# Redesigning an antibody Fv against a YokE-like PH domain

The target is a YokE-like PH domain-containing protein from Lachnospiraceae, a family of bacteria common in the gut. The sequence used here may be only one domain of it.

Target sequence: MKVQKILLELKKNNLLDDRDIFTYATIQNAFGGAIEVIRGGVLISVCHEKLYIHRAKLDNSYGECYFEFYVSELQDVKGKAGLFGGRFSFVVNGQRYRFQLPSRANAFVDYFTKK

The binder is an antibody Fv, a heavy and a light variable domain, numbered sequentially along each chain.

Starting design: VH: EVQLVQSGPELKKPGASVKVSCKASGYVFLMYDINWVRQAPGQGLEWMGWISTTEDKPTYADDFKGRFVFSLDTSVSTAYLQISSLKAEDTAVYYCERLGQPTNWGQGTLVTVSS VL: DIQVTQSPSSLSASVGDRVTITCITSTDIDDLPNWYQQKPGKVPKLLISGDGTLQPGVPSRFSGSGSGTDFTLTISSLQPEDVATYYCLQEDDGILTFGQGTKVEIK

In silico complex, binder last:
């Protein structure tokens, strides 16, 4: 599935706004519960005040929503872009969520770290 | 299991064109960019450039601006390298590499250009 | 684009020797170089990424160091399976450059 079709679908469903703040990622942590269950690809998107995390499918489309957070409730946000991928993490309700980002994820990282 | 499977070897005459394919499997194709590297017989590695899978946008090393074209078909998770106006000095093994941690390499495609 | 000079072009050492390979860049870089290993007849393999991280399965005898424009790959105790050509790879503003390679052999 082409990226433009995925973006249009996200916007139609109010999962992404015109700022185009989104990335694919891999969940990287081993702390308990649902995070270990979803050790796969995810699609992270921002629409207005909310961040959504959906399952990423092998055809690049997105599936079920795993998590939905207000951007304002993200604590201790960390991110770094890199050639072989980047890192992104935050804390919500005492639980840290960790992600490996694709290469050249500067715009996504900058949105969260330069505020 | 992550795999990058490249098309088979090519024997071409000077002035012809060739298109090398690199089919990815076992991961969400849009999560990682694709690097292209060549190696002439008995020589070192040369970085040719990369293509952003989400933007469908190539970046070329200076020596590879012109006759070398990177492209994608994201519907079949495949990257392509096309070389036009082949010269004898284009004789090399051409590799695709998934940029990420861990990295994954295609098996290489030998392109031989001879009269 | 940056220039990357790797030395020596080849070396021969005994099993157990300490081996050093040097990579010099034309500009300062903030990170370490990436180091690749290519064994005869095999595809290249990333050994050490630019943050100094050894890749999974890489023995601890491999390390990368340096700063500014001068960088070193060290093999603390050369083993027979380390016979390969080694490449440094530098990144500057999205442009990558390989060194010309260092062929390592056993005496």
């Amino acid at each position: 599935m082409k990226v433009q079709k995925i973006l249009l679908e996200l916007k139609k469903n109010n999962l992404l706004d015109d700022r185009d703040i989104f990335t694919y990622a891999t969940i990287q942590n081993a702390f308990g519960g649902a995070i270990e269950v979803i050790r796969g690809g995810v699609l992270i998107s921002v629409c207005h005040e909310k961040l959504y995390i959906h399952r990423a499918k092998l055809d690049n489309s997105y599936g079920e929503c795993y998590f939905e957070f207000y951007v304002s409730e993200l604590q201790d946000v960390k991110g770094k872009a890199g050639l072989f991928g980047g890192r992104f993490s935050f804390v919500v309700n005492g639980q840290r969520y960790r992600f490996q980002l694709p290469s050249r994820a500067n715009a996504f990282v900058d949105y969260f770290t330069k505020k | 299991e992550v795999q990058l499977v490249q098309s088979g070897p090519e024997l071409k005459k000077p002035g012809a064109s060739v298109k090398v394919s690199c089919k990815a499997s076992g991961y969400v194709f849009l999560m990682y960019d694709i690097n292209w590297v060549r190696q002439a017989p008995g020589q070192g590695l040369e970085w040719m450039g990369w293509i952003s899978t989400t933007e469908d946008k190539p970046t070329y090393a200076d020596d590879f601006k012109g006759r070398f074209v990177f492209s994608l078909d994201t519907s079949v998770s495949t990257a392509y390298l096309q070389i036009s106006s082949l010269k004898a000095e284009d004789t090399a093994v051409y590799y695709c590499e998934r940029l990420g941690q861990p990295t994954n390499w295609g098996q290489g495609t030998l392109v031989t250009v001879s009269s | 684009d940056i220039q990357v000079t790797q030395s020596p072009s080849s070396l021969s050492a005994s099993v157990g020797d300490r081996v050093t390979i040097t990579c010099i860049t034309s500009t300062d870089i903030d990170d370490l170089p990436n180091w690749y290993q290519q064994k005869p007849g095999k595809v290249p393999k990333l050994l050490i990424s630019g943050d100094g991280t050894l890749q999974p399965g890489v023995p601890s005898r491999f390390s990368g160091s340096g700063s500014g424009t001068d960088f070193t790959l060290t093999i603390s105790s050369l083993q027979p399976e380390d016979v390969a050509t080694y490449y440094c790879l530098q990144e500057d503003d999205g442009i990558l450059t390989f060194g010309q390679g260092t062929k390592v052999e056993i005496k």

Every structure and every binding effect described here is a computer prediction, not a laboratory measurement.

## The site

The antibody faces a mostly nonpolar surface with a few charges. Target strands supply Y24, A25, T26, G41, V42 and A56, a helix adds V3 and I6, and loops contribute L58, N60, F84 and the stretch from L101 to R104. In the starting model, heavy CDR-H1 covers Y24, L58 and N60, while CDR-H3 and the light chain gather around target F84 and L83. Each round changes the working design, which is replaced only when a variant is predicted to be better.

## Heavy G100A + light E91R

Heavy G100, in CDR-H3, only grazes target F84. Light E91, in CDR-L3, rests against L83. The pair of substitutions is computed to be unfavorable, so the starting design remains the working design. Light R91 loses its hold on L83, and heavy Q101 loses a backbone hydrogen bond with F84. Lost contacts around these two residues probably outweigh a new one from light L89 to F84.

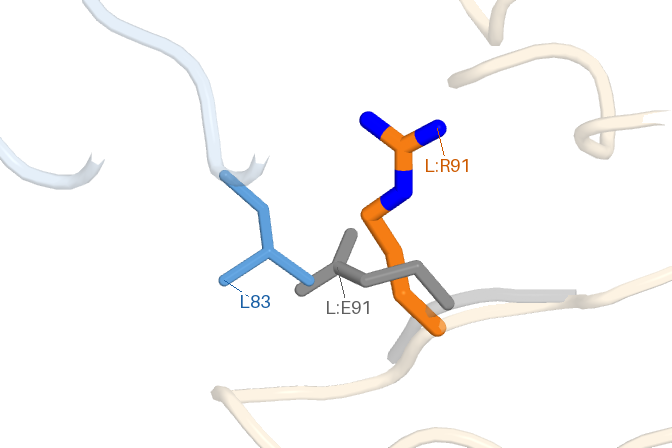
Light E91R near target L83, with the old side chain in gray, the new one in orange and the target in blue. Throughout, dashed lines are the polar contacts of just the one model drawn; the text goes by what most predictions agree on, which may be fewer bonds.

## Heavy Y27E + F29Y + Y32M + G100F

Three of these sit in CDR-H1: Y27 brushes L58, Y32 brushes T26, and F29 hydrogen-bonds to N60 through its backbone. G100 lies beside F84 in CDR-H3. Together the substitutions are predicted to strongly destabilize the complex, and none is kept. The model no longer places the antibody with confidence, so there are no reliable contacts to interpret. A negative charge at 27, beside nonpolar L58, is one plausible problem among four changes.

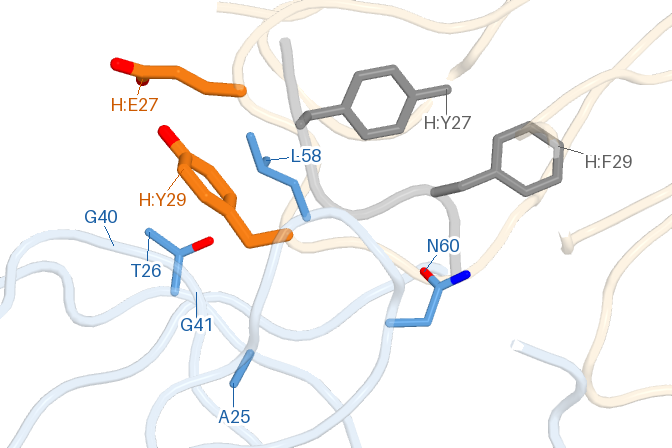
Heavy Y27E and F29Y, laid onto the earlier design's pose, near target L58 and N60.

## Heavy Y27P + E97D

Y27 again starts with its light touch on L58, and E97, in CDR-H3, has a similarly slight contact with F84. This variant scores far below the working design, which stands. Its binding pose is uncertain too. Proline restricts the backbone, which may disturb CDR-H1, but E97D changes alongside it and the round cannot separate them.

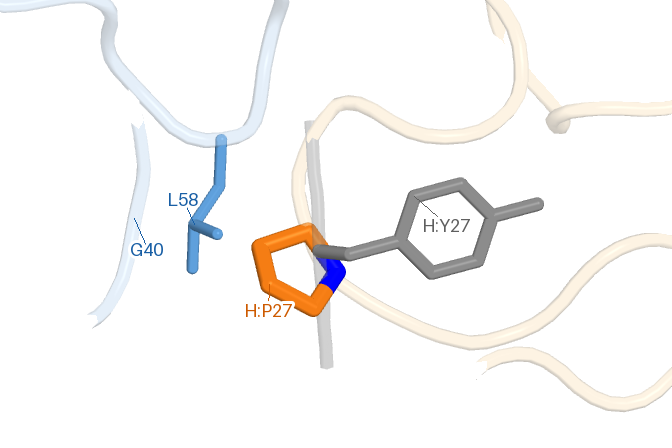
Heavy Y27P near target G40 and L58.

## Heavy F29Y + Q101I

F29 offers N60 a backbone hydrogen bond. Q101, in CDR-H3, lies against F84 and shares a backbone-to-backbone hydrogen bond with it. The double substitution is computed to be neutral, and the working design is retained. Both positions keep their listed contacts, and heavy D33 gains a salt bridge with R104. Since the key hydrogen bonds come from the backbone, changing these side chains may matter little.

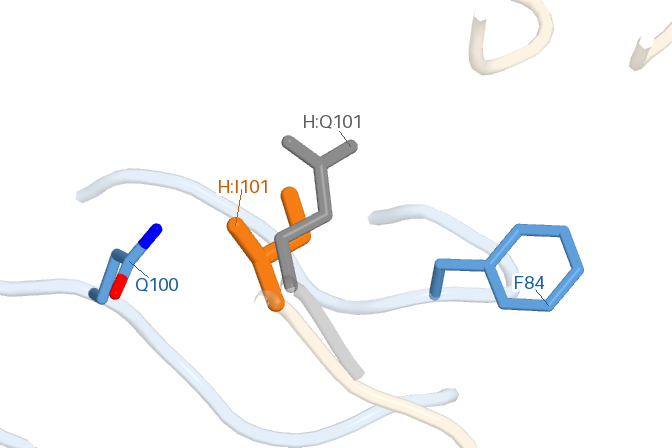
Heavy Q101I near target F84 and Q100.

## Heavy V28Y + L99V

V28, in CDR-H1, nestles among Y24, A56, L58 and N60, while L99, in CDR-H3, covers F84. Exchanging both is predicted to destabilize the complex, so neither is adopted. Y28 turns to G40, G41 and L58, and its side chain hydrogen-bonds to the backbone of G41, but it gives up Y24, A56 and N60. Tyrosine is probably too large for valine's place. V99 still reaches F84 and adds L83.

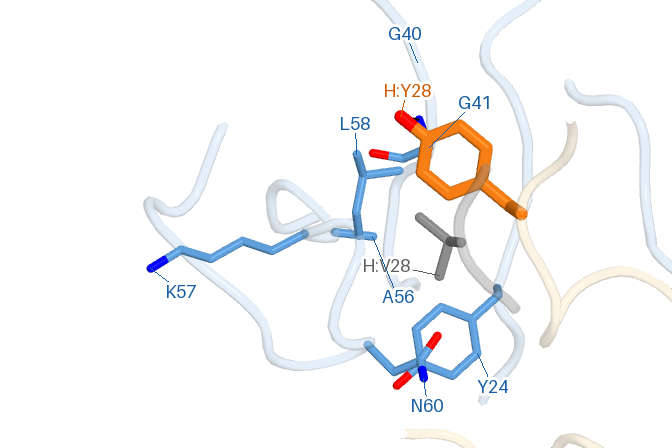
Heavy V28Y among target Y24, G41, A56, L58 and N60.

## Heavy Y27D + F29L

This round returns to CDR-H1, to Y27 beside L58 and to F29 with its backbone bond to N60. The variant is computed to be highly unfavorable, and the working design does not change. No trustworthy pose emerges. As with glutamate, an acid at 27 may suit nonpolar L58 poorly, though F29L could share the blame.

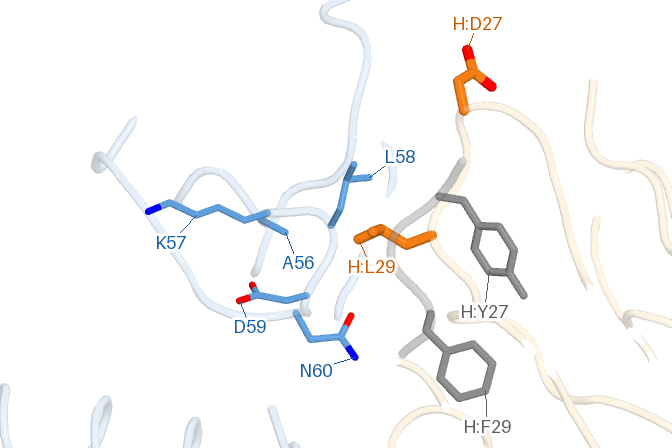
Heavy Y27D and F29L near target L58 and N60.

## Light N34D + G94D

Light N34, in CDR-L1, sits against F84, and G94, in CDR-L3, skims R104. With both changed to aspartate, the design scores below its parent and is set aside. D94 does form a salt bridge with R104, and D34 still meets F84. A charge against the aromatic F84 may cost more than the new salt bridge returns.

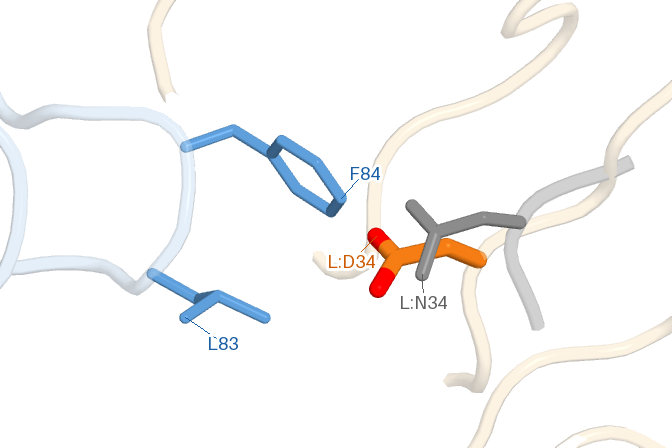
Light N34D near target L83 and F84.

## Heavy L30F + G100A + light E91I + G94A

Heavy L30, in CDR-H1, covers V3, Y24 and N60 and bonds to N60 through its backbone. The other three positions are familiar: G100 near F84, E91 on L83 and G94 near R104. The combination is predicted to be destabilizing, so the working design continues unchanged. Yet F30 extends to K2 and I6, and I91 adds F84. Only light L46 loses a contact, with F84. The contacts do not explain this result.

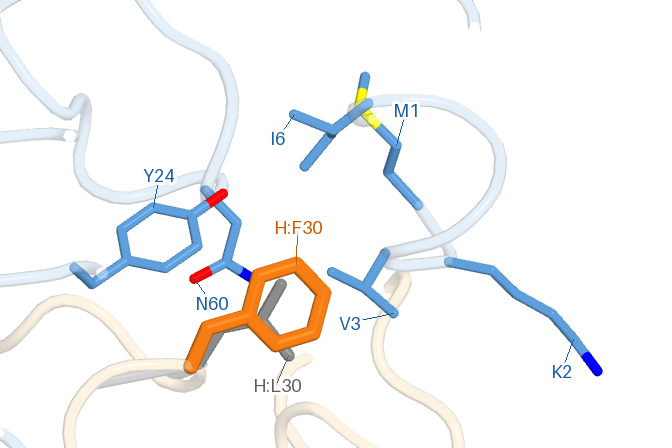
Heavy L30F near target K2, V3, I6, Y24 and N60.

## Heavy Y27L + L30I

Y27 has its slight contact with L58, and L30 has its backbone bond to N60 and its nonpolar contacts. Substituting both is computed to be unfavorable, and the parent is kept. L27 still grazes L58. I30 holds V3, Y24 and N60 but loses the backbone bond, and neighboring M31 lets go of T26 and G41. These losses may outweigh a new salt bridge between heavy D33 and R104.

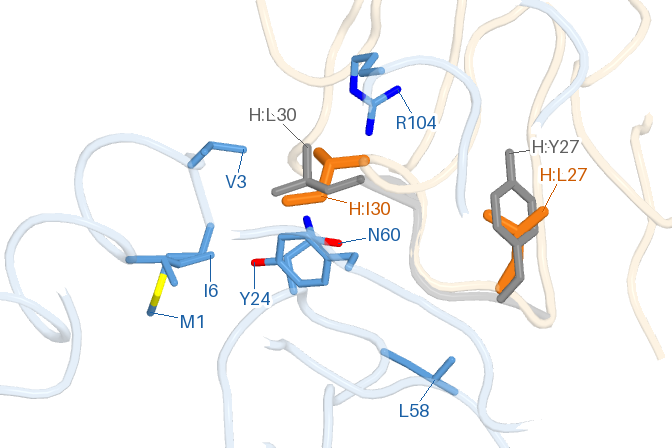
Heavy Y27L and L30I near target V3, Y24, L58 and N60.

## Heavy M31W + D33N

M31, in CDR-H1, reaches Y24, A25, T26 and G41, and D33 hydrogen-bonds to S103. The pair scores below the working design, which remains in place. N33 preserves the bond to S103. W31 loses A25 and T26, while V28 loses A56 and N60. Tryptophan's bulk probably crowds this part of the loop.

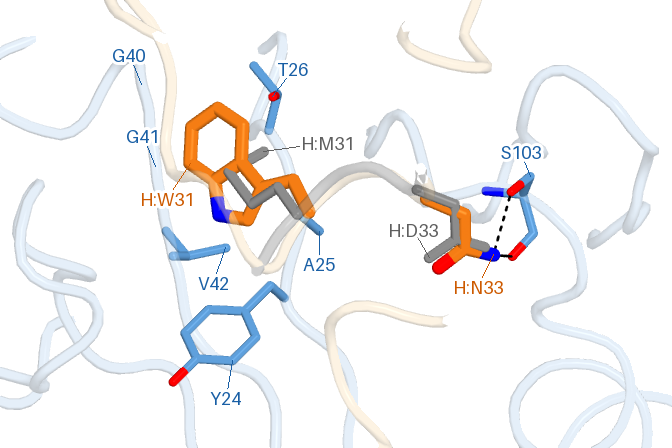
Heavy M31W and D33N near target Y24, A25, T26, G41 and S103.

## Heavy M31F + T54L

M31 is tested again, together with T54, a CDR-H2 residue that just meets V3. The change is predicted to destabilize the complex and is not carried forward. F31 keeps only Y24 of methionine's four partners, and L54 finds F22 instead. A rigid aromatic ring may follow this surface less well than flexible methionine.

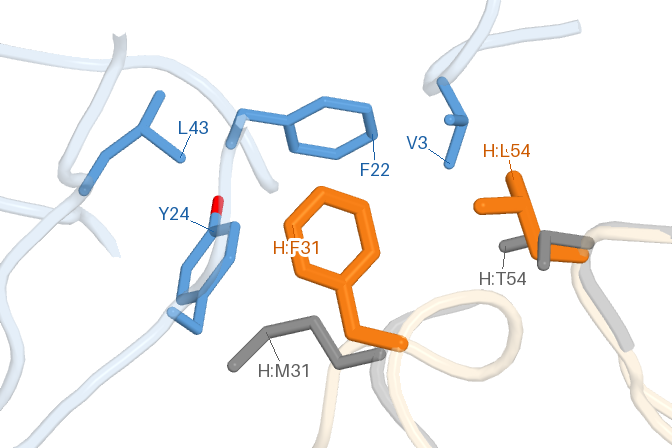
Heavy M31F and T54L near target V3, F22 and Y24, with the old binder laid onto the new pose.

## Heavy Y27Q + D33A + T103S + light E91I

The old contacts are Y27 with L58, D33 with S103 by hydrogen bond, T103 of CDR-H3 with F84, and light E91 with L83. Changed together, they are computed to be strongly unfavorable, leaving the working design as it was. The model loses confidence in the pose. Alanine cannot replace the side-chain hydrogen bond of D33, which may contribute, but four changes leave the cause open.

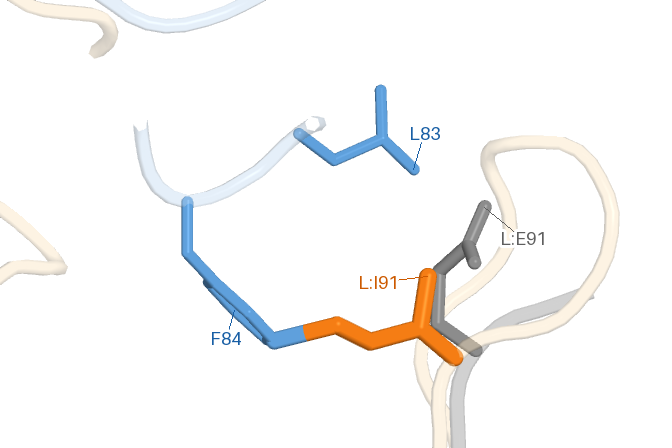
Light E91I near target L83 and F84.

## Heavy V28I + D33N

V28 occupies its place among Y24, A56, L58 and N60, and D33 bonds to S103. This pair is computed to be favorable and becomes the new working design. I28 keeps all of valine's partners and adds K57, while N33 maintains the hydrogen bond to S103. Isoleucine's slightly larger nonpolar side chain probably fills the site better, although the round does not isolate it from D33N.

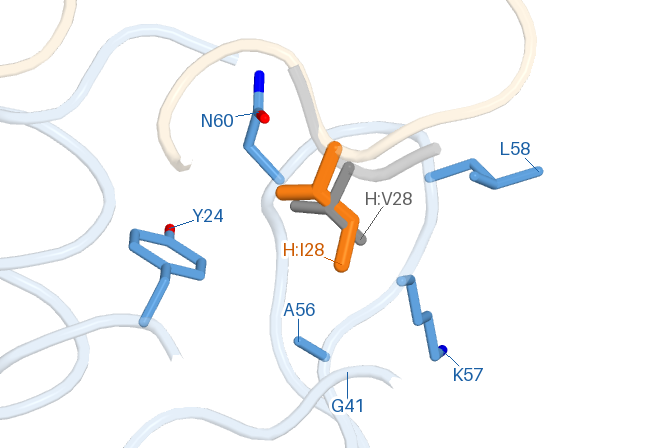
Heavy V28I among target Y24, A56, K57, L58 and N60.

## Heavy F29G + N33I + light N34Y + S49G

F29 contributes its backbone bond to N60, N33 its bond to S103, and light N34 its contact with F84. Light S49, a framework residue, just reaches F84. The four substitutions score below the updated working design, which is kept. The pose shifts: I28 loses Y24, A56 and K57, while Y27 gains a hydrogen bond to N60. I33 touches S103 and R104 but cannot hydrogen-bond through its side chain, one possible cost among several.

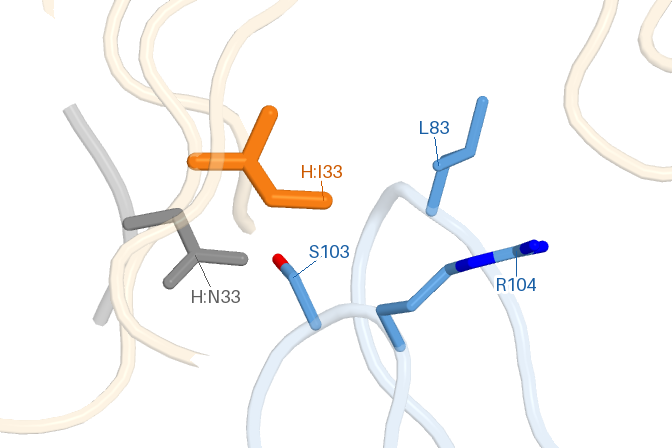
Heavy N33I near target L83, S103 and R104.

## Heavy F29Y + Q101Y

F29 still binds N60 through its backbone, and Q101 lies against F84. Introducing two tyrosines is predicted to stabilize the complex, and both enter the working design. Y29 retains the backbone bond. Y101, however, meets F84 more lightly than glutamine did, so the listed contacts do not account for the gain.

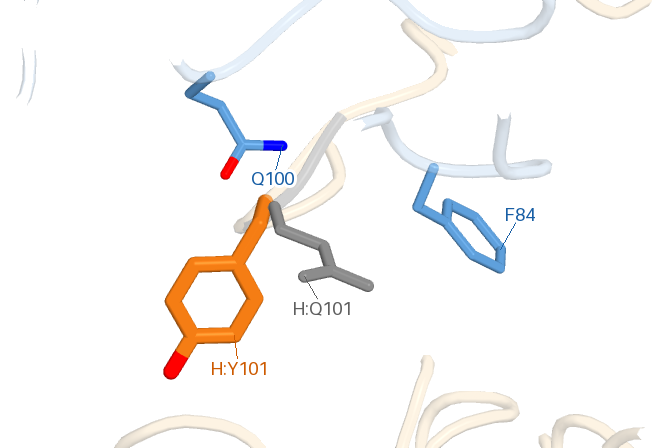
Heavy Q101Y near target F84 and Q100.

## Heavy Y29F + G100F + light D30E + S49L

Y29 holds N60 through its backbone, and G100 barely meets F84. Light D30, in CDR-L1, and light S49 have no lasting contact with the target. The set scores above its parent and is carried forward. F29 keeps the backbone bond. F100 now covers F84, G85, Q100, L101 and P102, and L49 reaches F84; E30 remains without a contact. Added nonpolar surface around F84 is the likeliest reason, though the four changes arrive together.

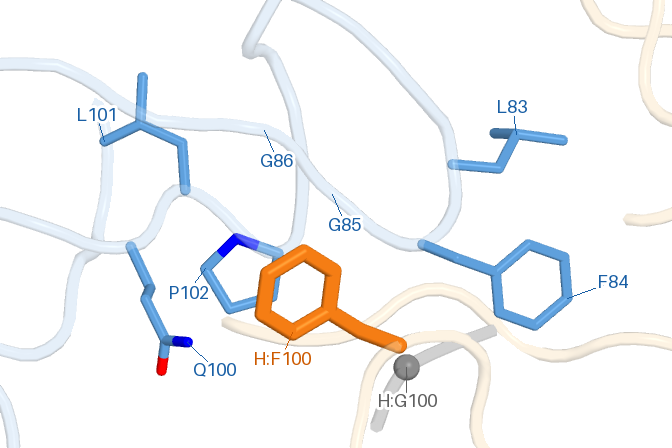
Heavy G100F near target F84, G85, Q100, L101 and P102.

## Heavy I28F + F100M

I28 fills its site between Y24, A56, K57, L58 and N60, and F100 spans F84 through P102. Replacing both is predicted to be severely destabilizing, so the working design holds. The pose is no longer reliable. Phenylalanine may be too bulky at 28, as tyrosine seemed to be, but the loss of F100's aromatic ring cannot be excluded.

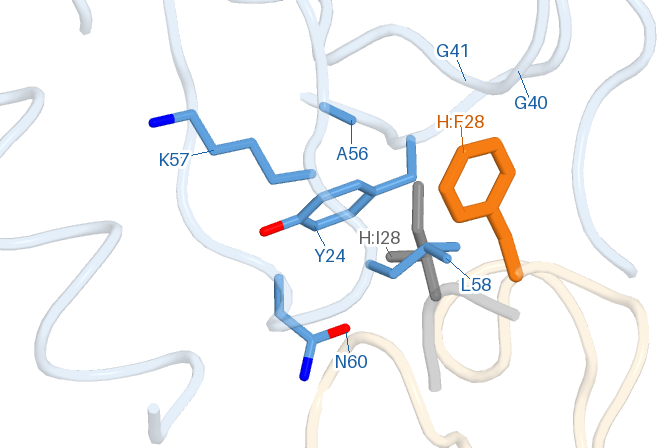
Heavy I28F among target Y24, A56, K57, L58 and N60.

## Heavy E55T + light L49F

E55, in CDR-H2, forms a salt bridge with R104, and light L49 rests on F84. The double substitution is computed to make no real difference, and the working design stays. T55 loses the salt bridge, while F49 keeps F84. Heavy W50 gains R104 and F100 gains L83, which may offset the loss.

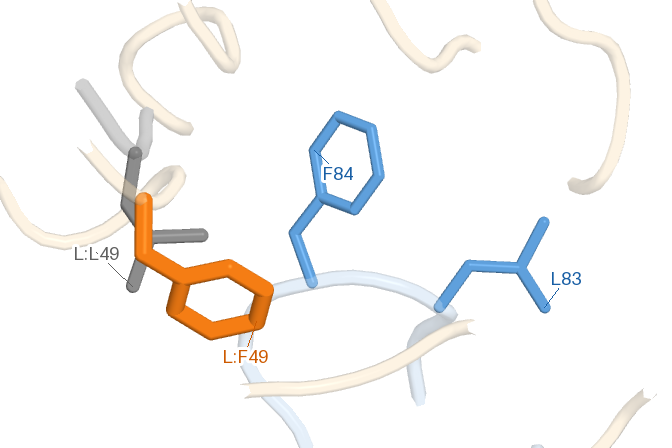
Light L49F near target L83 and F84.

## The final design

The best design is the one reached with heavy G100F and light S49L. Relative to the start it carries heavy V28I, D33N, G100F and Q101Y, plus light D30E and S49L. It is predicted to bind far better than the starting design, with a confidently modelled interface.

Final design: VH: EVQLVQSGPELKKPGASVKVSCKASGYIFLMYNINWVRQAPGQGLEWMGWISTTEDKPTYADDFKGRFVFSLDTSVSTAYLQISSLKAEDTAVYYCERLFYPTNWGQGTLVTVSS VL: DIQVTQSPSSLSASVGDRVTITCITSTDIEDLPNWYQQKPGKVPKLLILGDGTLQPGVPSRFSGSGSGTDFTLTISSLQPEDVATYYCLQEDDGILTFGQGTKVEIK

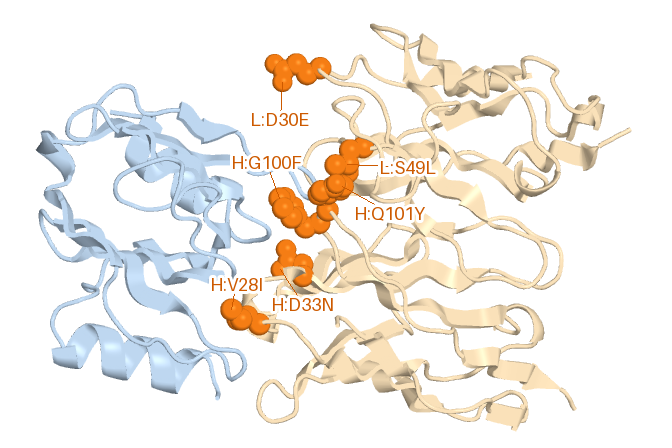
The whole final complex, with the target in pale blue, the binder in pale orange and the changed side chains as orange spheres.

## What this target wants from a binder

The predictions favor a compact, nonpolar CDR-H1. Heavy 28 does best with a branched aliphatic side chain, isoleucine or valine, while tyrosine and phenylalanine appear only in losing combinations. Leucine at 30 and methionine at 31 cover Y24 and its neighbors, and no replacement tried at either helps. At 27, tyrosine is the safe choice: acids, proline and glutamine all accompany large predicted losses, and leucine a smaller one, always with other changes. Position 29 accepts phenylalanine or tyrosine, since its bond to N60 comes from the backbone.

At heavy 33, a polar side chain that can hydrogen-bond to S103 is favored; alanine and isoleucine occur only in losing sets. Around F84, the best design uses nonpolar side chains at heavy 99, heavy 100 and light 49. Phenylalanine at heavy 100 looks promising, but it also appears in one badly losing combination, so its surroundings may matter. Tyrosine at heavy 101 belongs to a favorable pair, for reasons the contacts leave unclear.

On the light chain, the predictions favor keeping asparagine at 34 and glutamate at 91. Charge deserves restraint: the salt bridge from heavy E55 to R104 seems dispensable, and the one gained by light G94D does not rescue its round. For this target, the predictions reward well-fitted nonpolar contact more clearly than added charge.